A glutamine on one strand of the target, a PqqD family protein from Thiocapsa, is touched by all three binding loops (CDRs) of the starting nanobody. All structures and effects on binding described here come from computation, not from experiment.

Target sequence: MASFKAGLTCRDLDGELIVLDAATGYIHQMNPTGALIWKLLDEGASIESIQTCISHDFDLDQEAARRDVLGFVGQLQRAGLLESMT

Starting nanobody: EVQLVESGGGLVQPGGSLRLSCAASGFTFSSYYMSWVRQAPGKGLEWIGTINTGGSTFYNPSLKSLVTISRDNSKNTLYLQMNSLRAEDTATYYCAAYDGSDFYTRIQDADYWGQGTTVTVSS

Predicted starting complex, target first:
Amino acid sequence: MASFKAGLTCRDLDGELIVLDAATGYIHQMNPTGALIWKLLDEGASIESIQTCISHDFDLDQEAARRDVLGFVGQLQRAGLLESMT
Amino acid sequence: EVQLVESGGGLVQPGGSLRLSCAASGFTFSSYYMSWVRQAPGKGLEWIGTINTGGSTFYNPSLKSLVTISRDNSKNTLYLQMNSLRAEDTATYYCAAYDGSDFYTRIQDADYWGQGTTVTVSS
């Protein structure tokens, strides 16, 4: 189960996502794939469920989709936007 | 060599309009997301908006009714139209570019930045 940083303001425009972090003043942008992963994490989807959705929506094989999902999750964790995945 | 060069700044009266340009060279402009960011004197950076490679725009909610971002990929140029300008819009305006293929980018960490063009809104 994903746990996002508190105090974020999210804007979903045309399948992309802008996240405003008022505490730091940083502005984060996610392309359509990243935005979808973010939304599925926020809804409580498992990594396996997310990789299946991404594989279908972006015509990726399962291994590539899983690599992309895990890579993105890692980016969010390093940026301090995602606190946990349990 | 990558360059982003903003132009079109200057003195404008309150209520006026201004169009800024950002001329790009040294990279594949059509493959990059482009952003406008401003910095008022003595303040931090404020994001104005972003335009993706397909021309879709995302704006800072506080500025949405006042600004329009567009791009002309045939001229490698990014534009910012500002209307109903107020004294608080006095700032240095920067364009920034980052690779649109990345899942995640912090706008402050954009790959390329211009040197800025100054807009002064005063009577």
């Amino acid at each position: 189960m994903a746990s996002f940083k508190a105090g974020l303001t999210c804007r979903d425009l045309d399948g992309e996502l802008i996240v405003l972090d008022a505490a730091t003043g940083y502005i984060h942008q996610m392309n359509p794939t990243g935005a979808l992963i973010w939304k599925l994490l926020d809804e409580g989807a498992s990594i396996e469920s997310i990789q299946t959705c991404i594989s279908h929506d972006f015509d990726l094989d399962q291994e590539a989709a899983r690599r992309d999902v895990l890579g993105f999750v890692g980016q969010l964790q390093r940026a301090g936007l995602l606190e946990s995945m349990t | 060599e990558v360059q982003l060069v903003e132009s079109g700044g200057g003195l404008v009266q309150p209520g006026g309009s201004l169009r800024l340009s950002c001329a790009a060279s040294g990279f594949t402009f059509s493959s990059y997301y482009m952003s406008w960011v401003r910095q008022a004197p003595g303040k931090g950076l404020e994001w104005i908006g972003t335009i993706n490679t397909g021309g879709s725009t995302f704006y800072n909610p506080s500025l949405k009714s006042l600004v329009t971002i567009s791009r002309d990929n045939s001229k490698n140029t990014l534009y910012l139209q500002m209307n109903s300008l107020r004294a608080e819009d006095t700032a240095t305006y920067y364009c920034a570019a980052y690779d649109g293929s990345d899942f995640y980018t912090r706008i402050q960490d954009a790959d390329y930045w211009g040197q800025g063009t100054t807009v002064t809104v005063s009577s």

Numbering is sequential along each chain, not by an antibody scheme. The binder's CDR3 pairs its backbone with that glutamine, Gln29, and with target Ile27 and Asn31, while binder Phe103 and Tyr104 reach toward the target's helices. CDR2 and the framework cover target Leu13, Ile18 and Leu20. The starting design is the first lead.

## Candidate 1

Ser56Arg + Phe58Trp + Ser101Gly leaves the modelled interaction about unchanged. In CDR2, position 56 trades a hydrogen bond to target Asp14 for packing against Leu13, and the larger ring at 58 gains target Arg11 and Glu16 but loses Gln29. Gly101 keeps the backbone hydrogen bond to target Asn31. The lead stands.

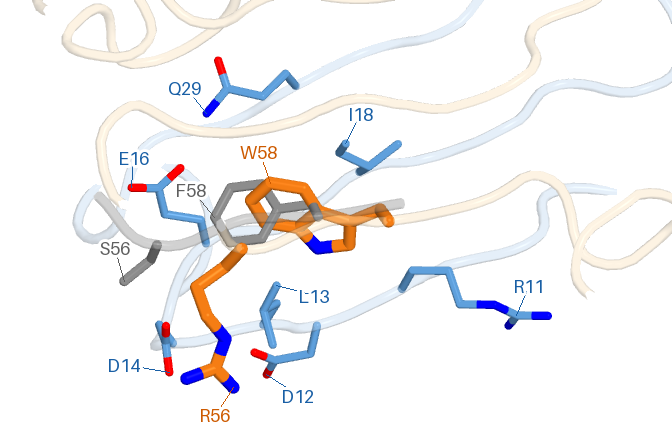
Phe58Trp and Ser56Arg, with old side chains gray, new ones orange, and target residues including Leu13, Asp14 and Ile18 blue. These views use one predicted model apiece and draw its polar contacts as dashes; the text counts only contacts that most of the models share.

## Candidate 2

The predicted effect of Phe103Arg + Arg106Phe is negative. In the current lead, Phe103 rests against target Thr33, Asp68 and Phe72, and Arg106 against Tyr26 and His28. The candidate cannot be placed reliably, so its contacts are unknown.

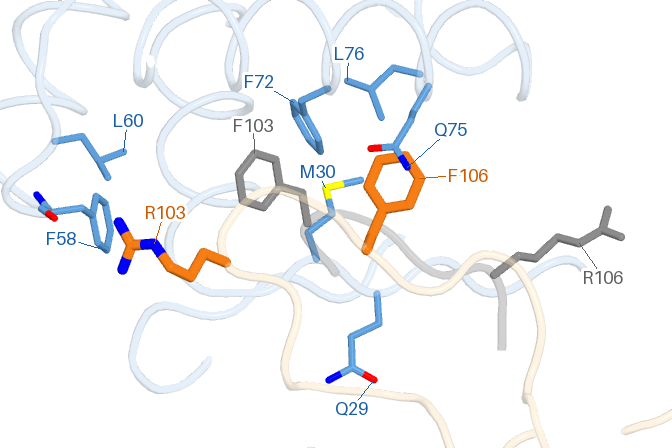
Phe103Arg and Arg106Phe laid onto the earlier design's pose, with target Gln29, Met30 and Phe72.

## Candidate 3

With Tyr104Thr, the modelled interaction gets weaker. Tyr104 hydrogen-bonds to target His28 and lies among Met30, Phe72, Gln75, Ala79 and Leu81. Threonine is probably too short to fill this largely hydrophobic pocket, though the candidate's pose is uncertain.

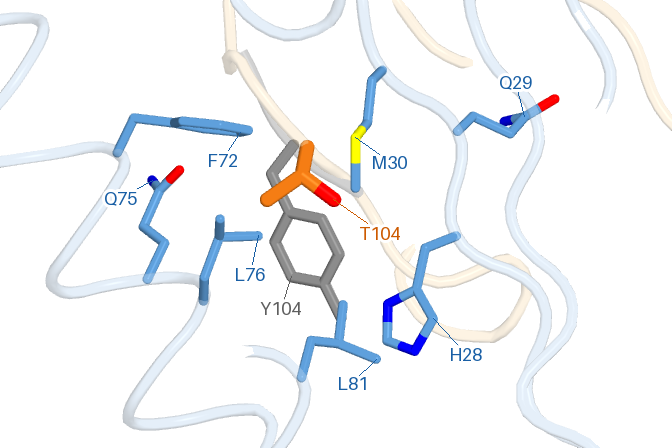
Tyr104Thr with target His28, Met30 and Phe72.

## Candidate 4

Phe103Leu makes the modelled interaction stronger. Leucine keeps the backbone bond to target Asn31 and the contacts with Thr33, Asp68 and Phe72, and adds Gly34. Binder Tyr104 also reaches target Leu76, suggesting that a smaller hydrophobic side chain lets the loop settle closer to the helices. This candidate becomes the current lead.

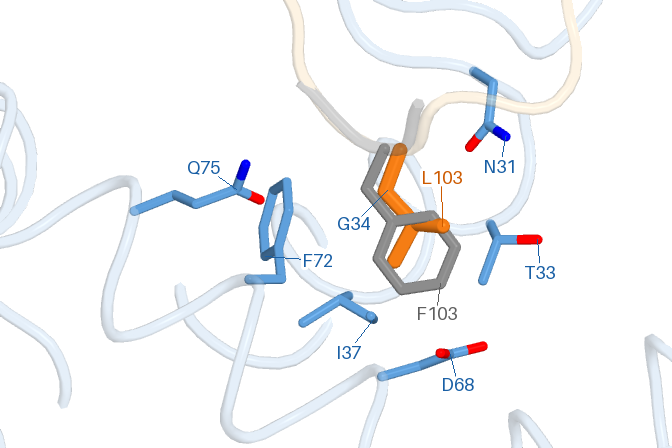
Phe103Leu with target Thr33, Gly34, Asp68 and Phe72.

## Candidate 5

For Thr57Asn + Ser101Asn, the predicted effect is positive. Position 57 still only grazes target Leu13, and 101 keeps its backbone bond to target Asn31, so these contacts do not explain the gain. Both mutations are carried forward.

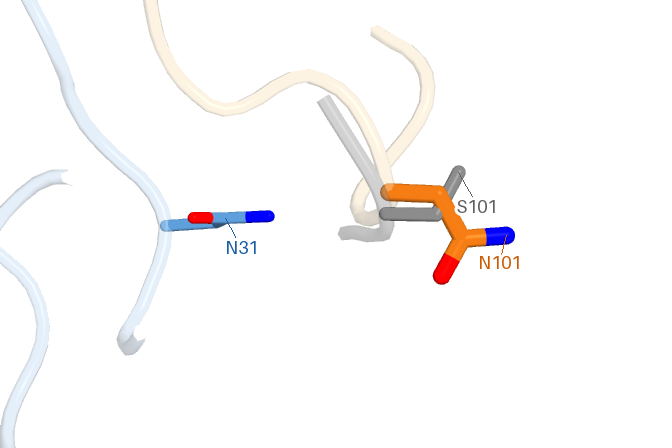
Ser101Asn with target Asn31.

## Candidate 6

Ile107Trp has an essentially neutral predicted effect. Like isoleucine, tryptophan lies against target Ile27 and pairs with its backbone. Binder Thr50 gains a contact with target Gln29, but the current lead stays as it is.

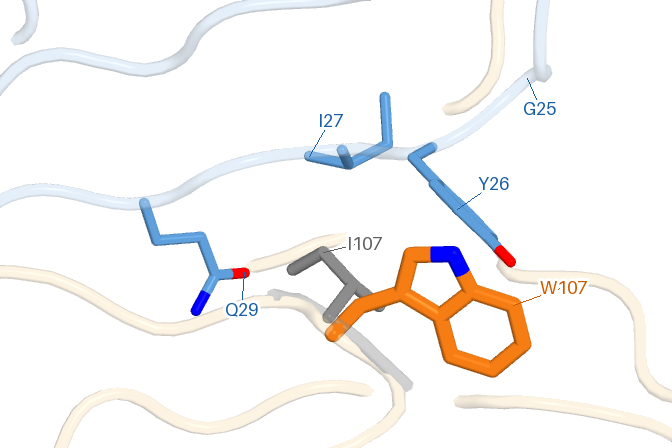
Ile107Trp with target Ile27 and Gln29.

## Candidate 7

The modelled interaction gets much weaker with Phe58Ala + Leu103Pro + Arg106His. Position 58 moves from target Arg11 and Ile18 to Leu13, and His106 only skims target His28. Pro103 keeps the backbone bond and target Phe72 but loses Thr33, Gly34 and Asp68. That lost packing is a plausible cause, although no mutation is isolated.

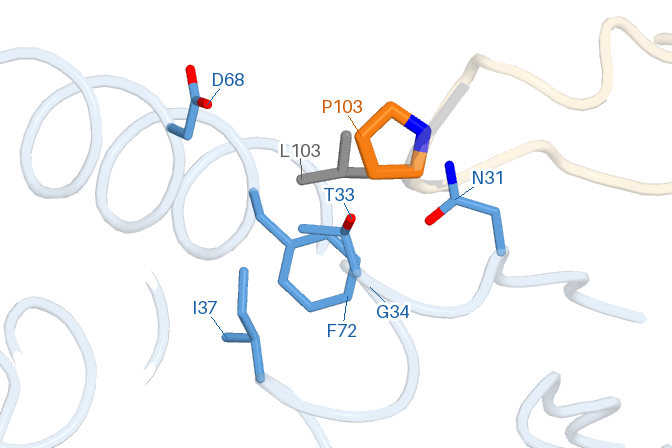
Leu103Pro with target Thr33, Gly34, Asp68 and Phe72.

## Candidate 8

Asn57Thr + Leu103Phe restores two starting residues, and the predicted effect is strongly negative. Position 103 loses target Gly34 and binder Tyr104 loses target Leu76, undoing the gains of candidate 4. This fits a preference for leucine, though position 57 may contribute despite its marginal contact.

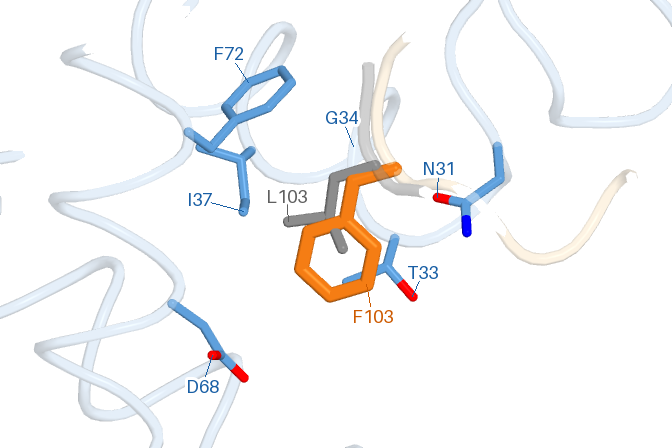
Leu103Phe with target Thr33, Gly34 and Phe72.

## Candidate 9

Tyr104Trp + Arg106His makes the modelled interaction much weaker. Both original residues touch target His28, and neither replacement has a dependable pose. Tryptophan may be too bulky for the tyrosine pocket, but Arg106His, shared with candidate 7, could also be responsible.

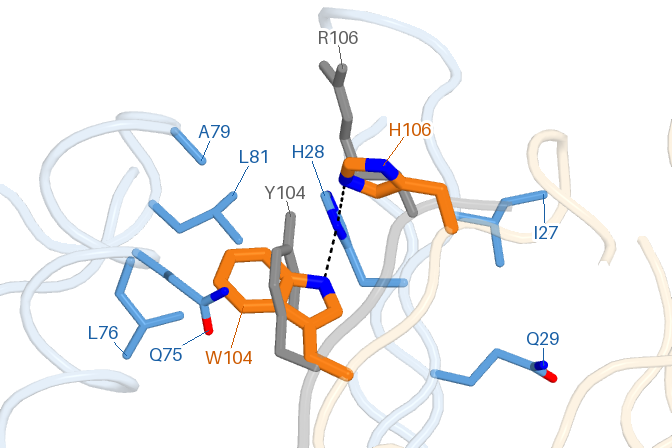
Tyr104Trp and Arg106His with target His28, Gln75 and Leu76.

## Candidate 10

With Phe58Ala + Asn101Ser + Ile107Trp, the modelled interaction gets much stronger. Trp107 keeps its hold on target Ile27 and adds a hydrogen bond to Gln29. Ala58 touches target Leu13 instead of Arg11 and Ile18, while binder Trp47 gains target Ile18 and Leu20, and binder Tyr33 gains Leu13. Some contacts go, including the backbone bonds from positions 100 and 101 to target Asn31.

Removing the ring at 58 may give Trp47 room on the hydrophobic strand surface. Since Ile107Trp alone is neutral and Phe58Ala also appears in candidate 7, the benefit probably depends on the combination. All three mutations enter the current lead.

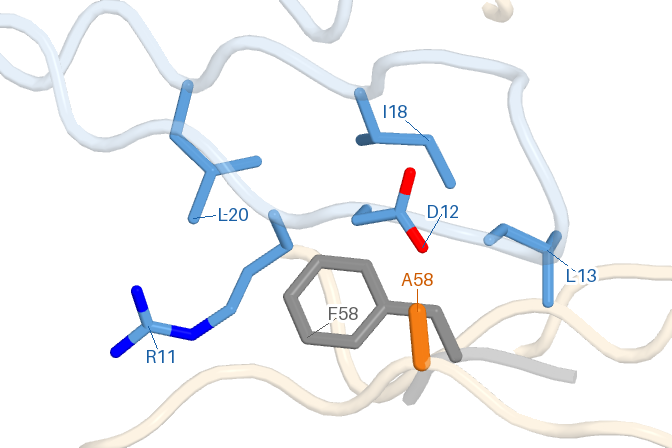
Phe58Ala with target Arg11, Leu13, Ile18 and Leu20.

## Candidate 11

Asn57Thr + Arg106Gly + Trp107Ile has a large negative predicted effect. Glycine gives up the packing against target Tyr26 and His28, Ile107 lacks the bond to target Gln29, and position 57 remains peripheral. Binder Gln108 also loses its bonds to the target backbone, so a flexible glycine may loosen this stretch of CDR3.

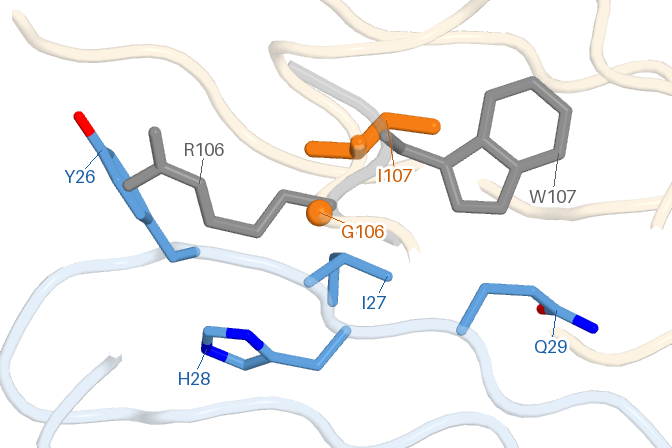
Trp107Ile and Arg106Gly with target Tyr26, Ile27, His28 and Gln29.

## Candidate 12

The predicted effect of Tyr33Lys + Leu103Asn + Tyr104Thr is strongly negative. Lys33 forms a salt bridge with target Glu16 in place of tyrosine's packing and hydrogen bond. Asn103 shifts from target Thr33 and Asp68 to Asn31 and Phe72, and Thr104 retains only Phe72 and Gln75. The new polar contacts apparently cannot repay the lost packing.

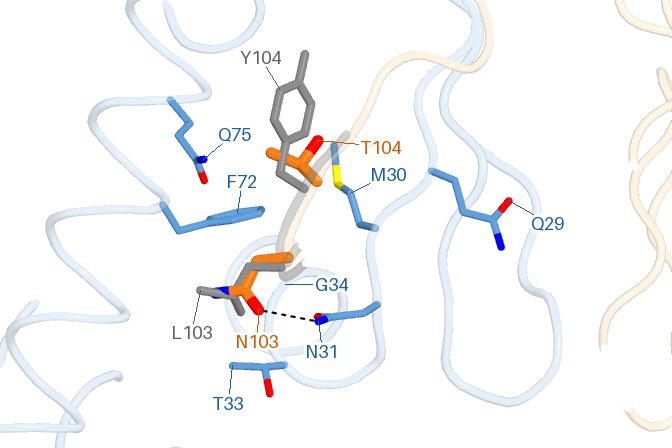
Leu103Asn and Tyr104Thr with target Asn31, Phe72 and Gln75.

## Candidate 13

Tyr59Pro gives a weaker modelled interaction. Either residue hardly reaches target Arg11, but binder Tyr33, Thr50 and Asn52 all stop packing against target Leu13, even as new hydrogen bonds form. Proline may act indirectly by reshaping the CDR2 backbone.

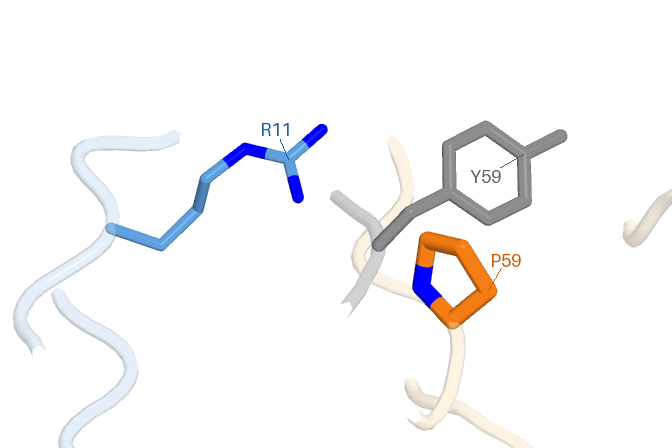
Tyr59Pro with target Arg11.

## Candidate 14

Tyr98Phe removes one hydroxyl group, and the modelled interaction gets much weaker. Both rings lie against target Gln29, and Tyr98 has no hydrogen bond to it in the current lead. The contacts leave this loss unexplained.

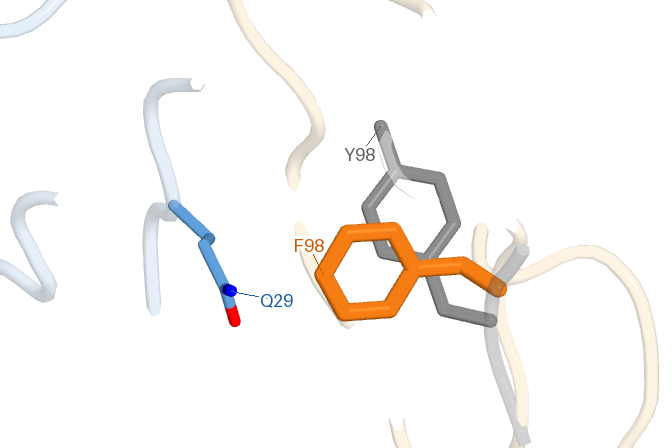
Tyr98Phe with target Gln29.

## Candidate 15

For Tyr98His, the predicted effect is strongly negative. The smaller ring scarcely meets target Gln29. Despite some gains elsewhere, binder Tyr33 and Thr50 lose target Leu13 and binder Trp47 loses target Ile18, hinting at a wider shift of the interface.

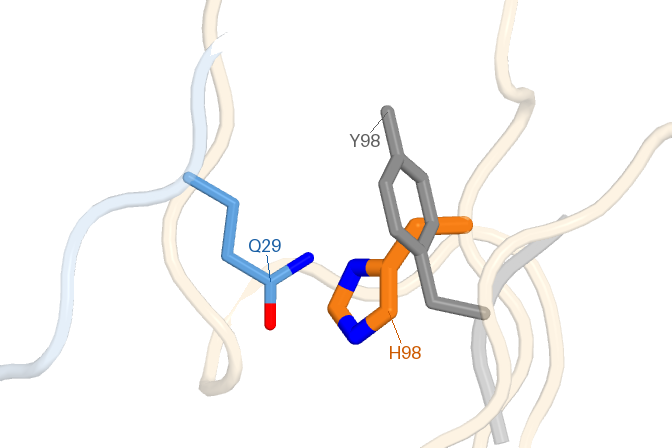
Tyr98His with target Gln29.

## Candidate 16

Thr105Ser + Gln108Trp leaves the modelled interaction much weaker. Ser105 keeps its backbone pairing with target Gln29 and adds a hydrogen bond to it. Trp108 finds no stable contact, whereas glutamine bonds to the backbone of target Gly25 and Ile27 and rests on Tyr26. Losing that anchor is the likelier cause.

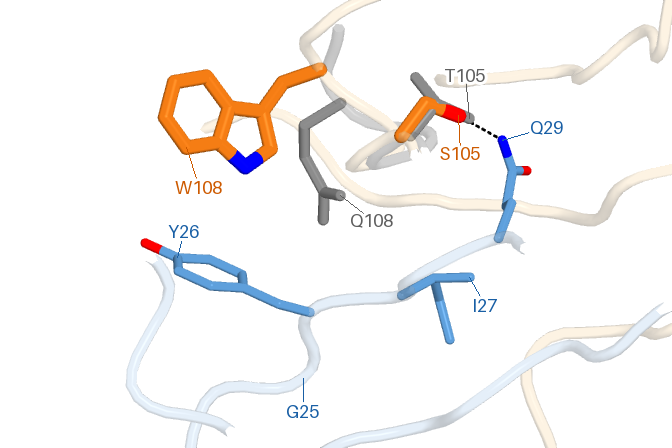
Thr105Ser and Gln108Trp with target Gly25, Tyr26, Ile27 and Gln29.

## Candidate 17

Ser101His + Leu103Ser + Gln108Ile has a strongly negative predicted effect. His101 gains a backbone bond to target Asn31, but Ser103 exchanges target Thr33 and Asp68 for Phe72. Nonpolar Ile108 cannot make glutamine's hydrogen bonds and only brushes target Tyr26. Either loss could matter.

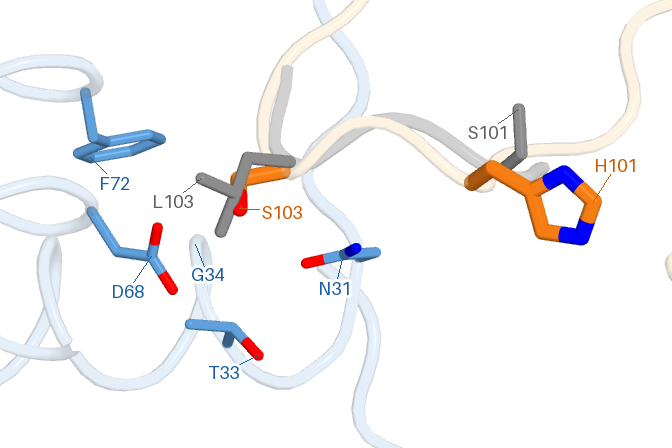
Leu103Ser and Ser101His with target Asn31, Thr33, Asp68 and Phe72.

## Candidate 18

With Tyr98Leu + Gly100Glu, the modelled interaction stays about level, and the current lead is kept. Leu98 has little contact with target Gln29, and Glu100 brings a negative charge near target Glu16. Both look unfavorable, so the contacts do not explain why this pair is tolerated when Phe98 and His98 are not.

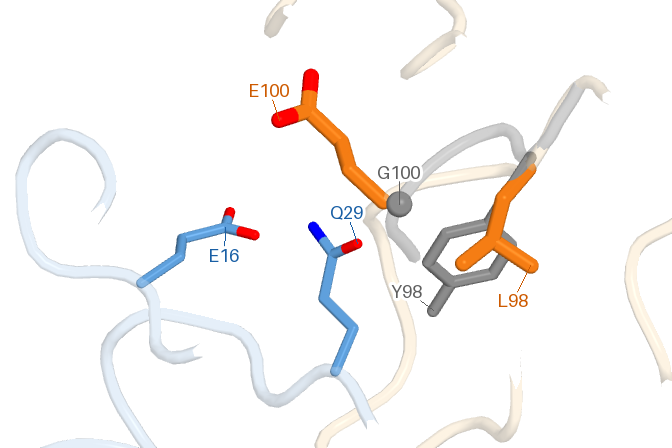
Gly100Glu and Tyr98Leu with target Glu16 and Gln29.

## Candidate 19

The predicted effect of Asp102Asn is negative. The backbone bond to target Asn31 survives removal of the charge. Elsewhere, packing against target Leu13 and Leu20 gives way to new hydrogen bonds, possibly a poor trade, as in candidate 13.

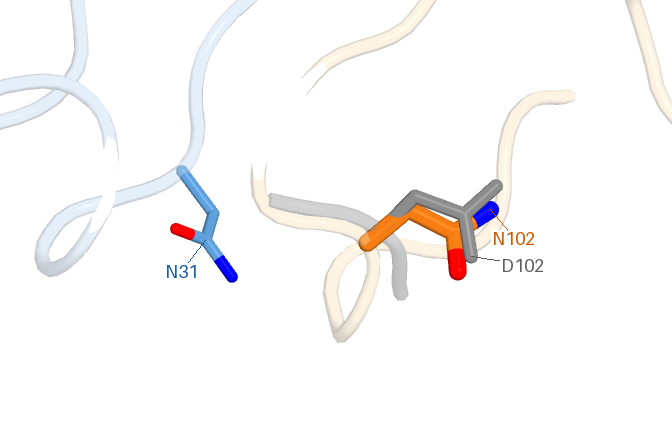
Asp102Asn with target Asn31.

## What the predictions favor

Candidate 10 is the best design overall, with a much stronger modelled interaction than the start and a confidently predicted interface. It differs from the start by Thr57Asn + Phe58Ala + Phe103Leu + Ile107Trp.

Final nanobody: EVQLVESGGGLVQPGGSLRLSCAASGFTFSSYYMSWVRQAPGKGLEWIGTINTGGSNAYNPSLKSLVTISRDNSKNTLYLQMNSLRAEDTATYYCAAYDGSDLYTRWQDADYWGQGTTVTVSS

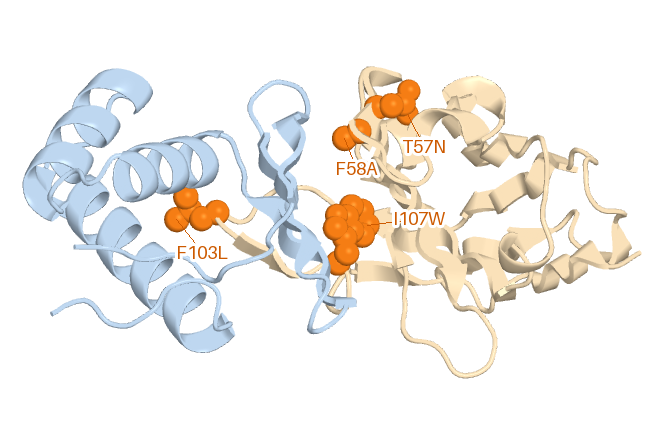
The final complex, with the target pale blue, the binder pale orange and the side chains that differ from the start as orange spheres.

The predictions favor a CDR3 that pairs its backbone with target Ile27, Gln29 and Asn31. Along it, they prefer a medium-sized hydrophobic leucine at 103 and a tyrosine at 104 that fills the pocket beside the helices while bonding to target His28. Combined mutations suggest keeping a long arginine at 106 over target Tyr26 and His28, and a hydrogen-bonding glutamine at 108. A small residue at 58 is favored together with Trp107 and Ser101, with binder Tyr33, Trp47 and Thr50 covering target Leu13, Ile18 and Leu20.

Single mutations argue against proline at 59, phenylalanine or histidine at 98, asparagine in place of aspartate at 102, and threonine at 104. More broadly, the predictions disfavor giving up hydrophobic packing on this target in return for extra polar contacts.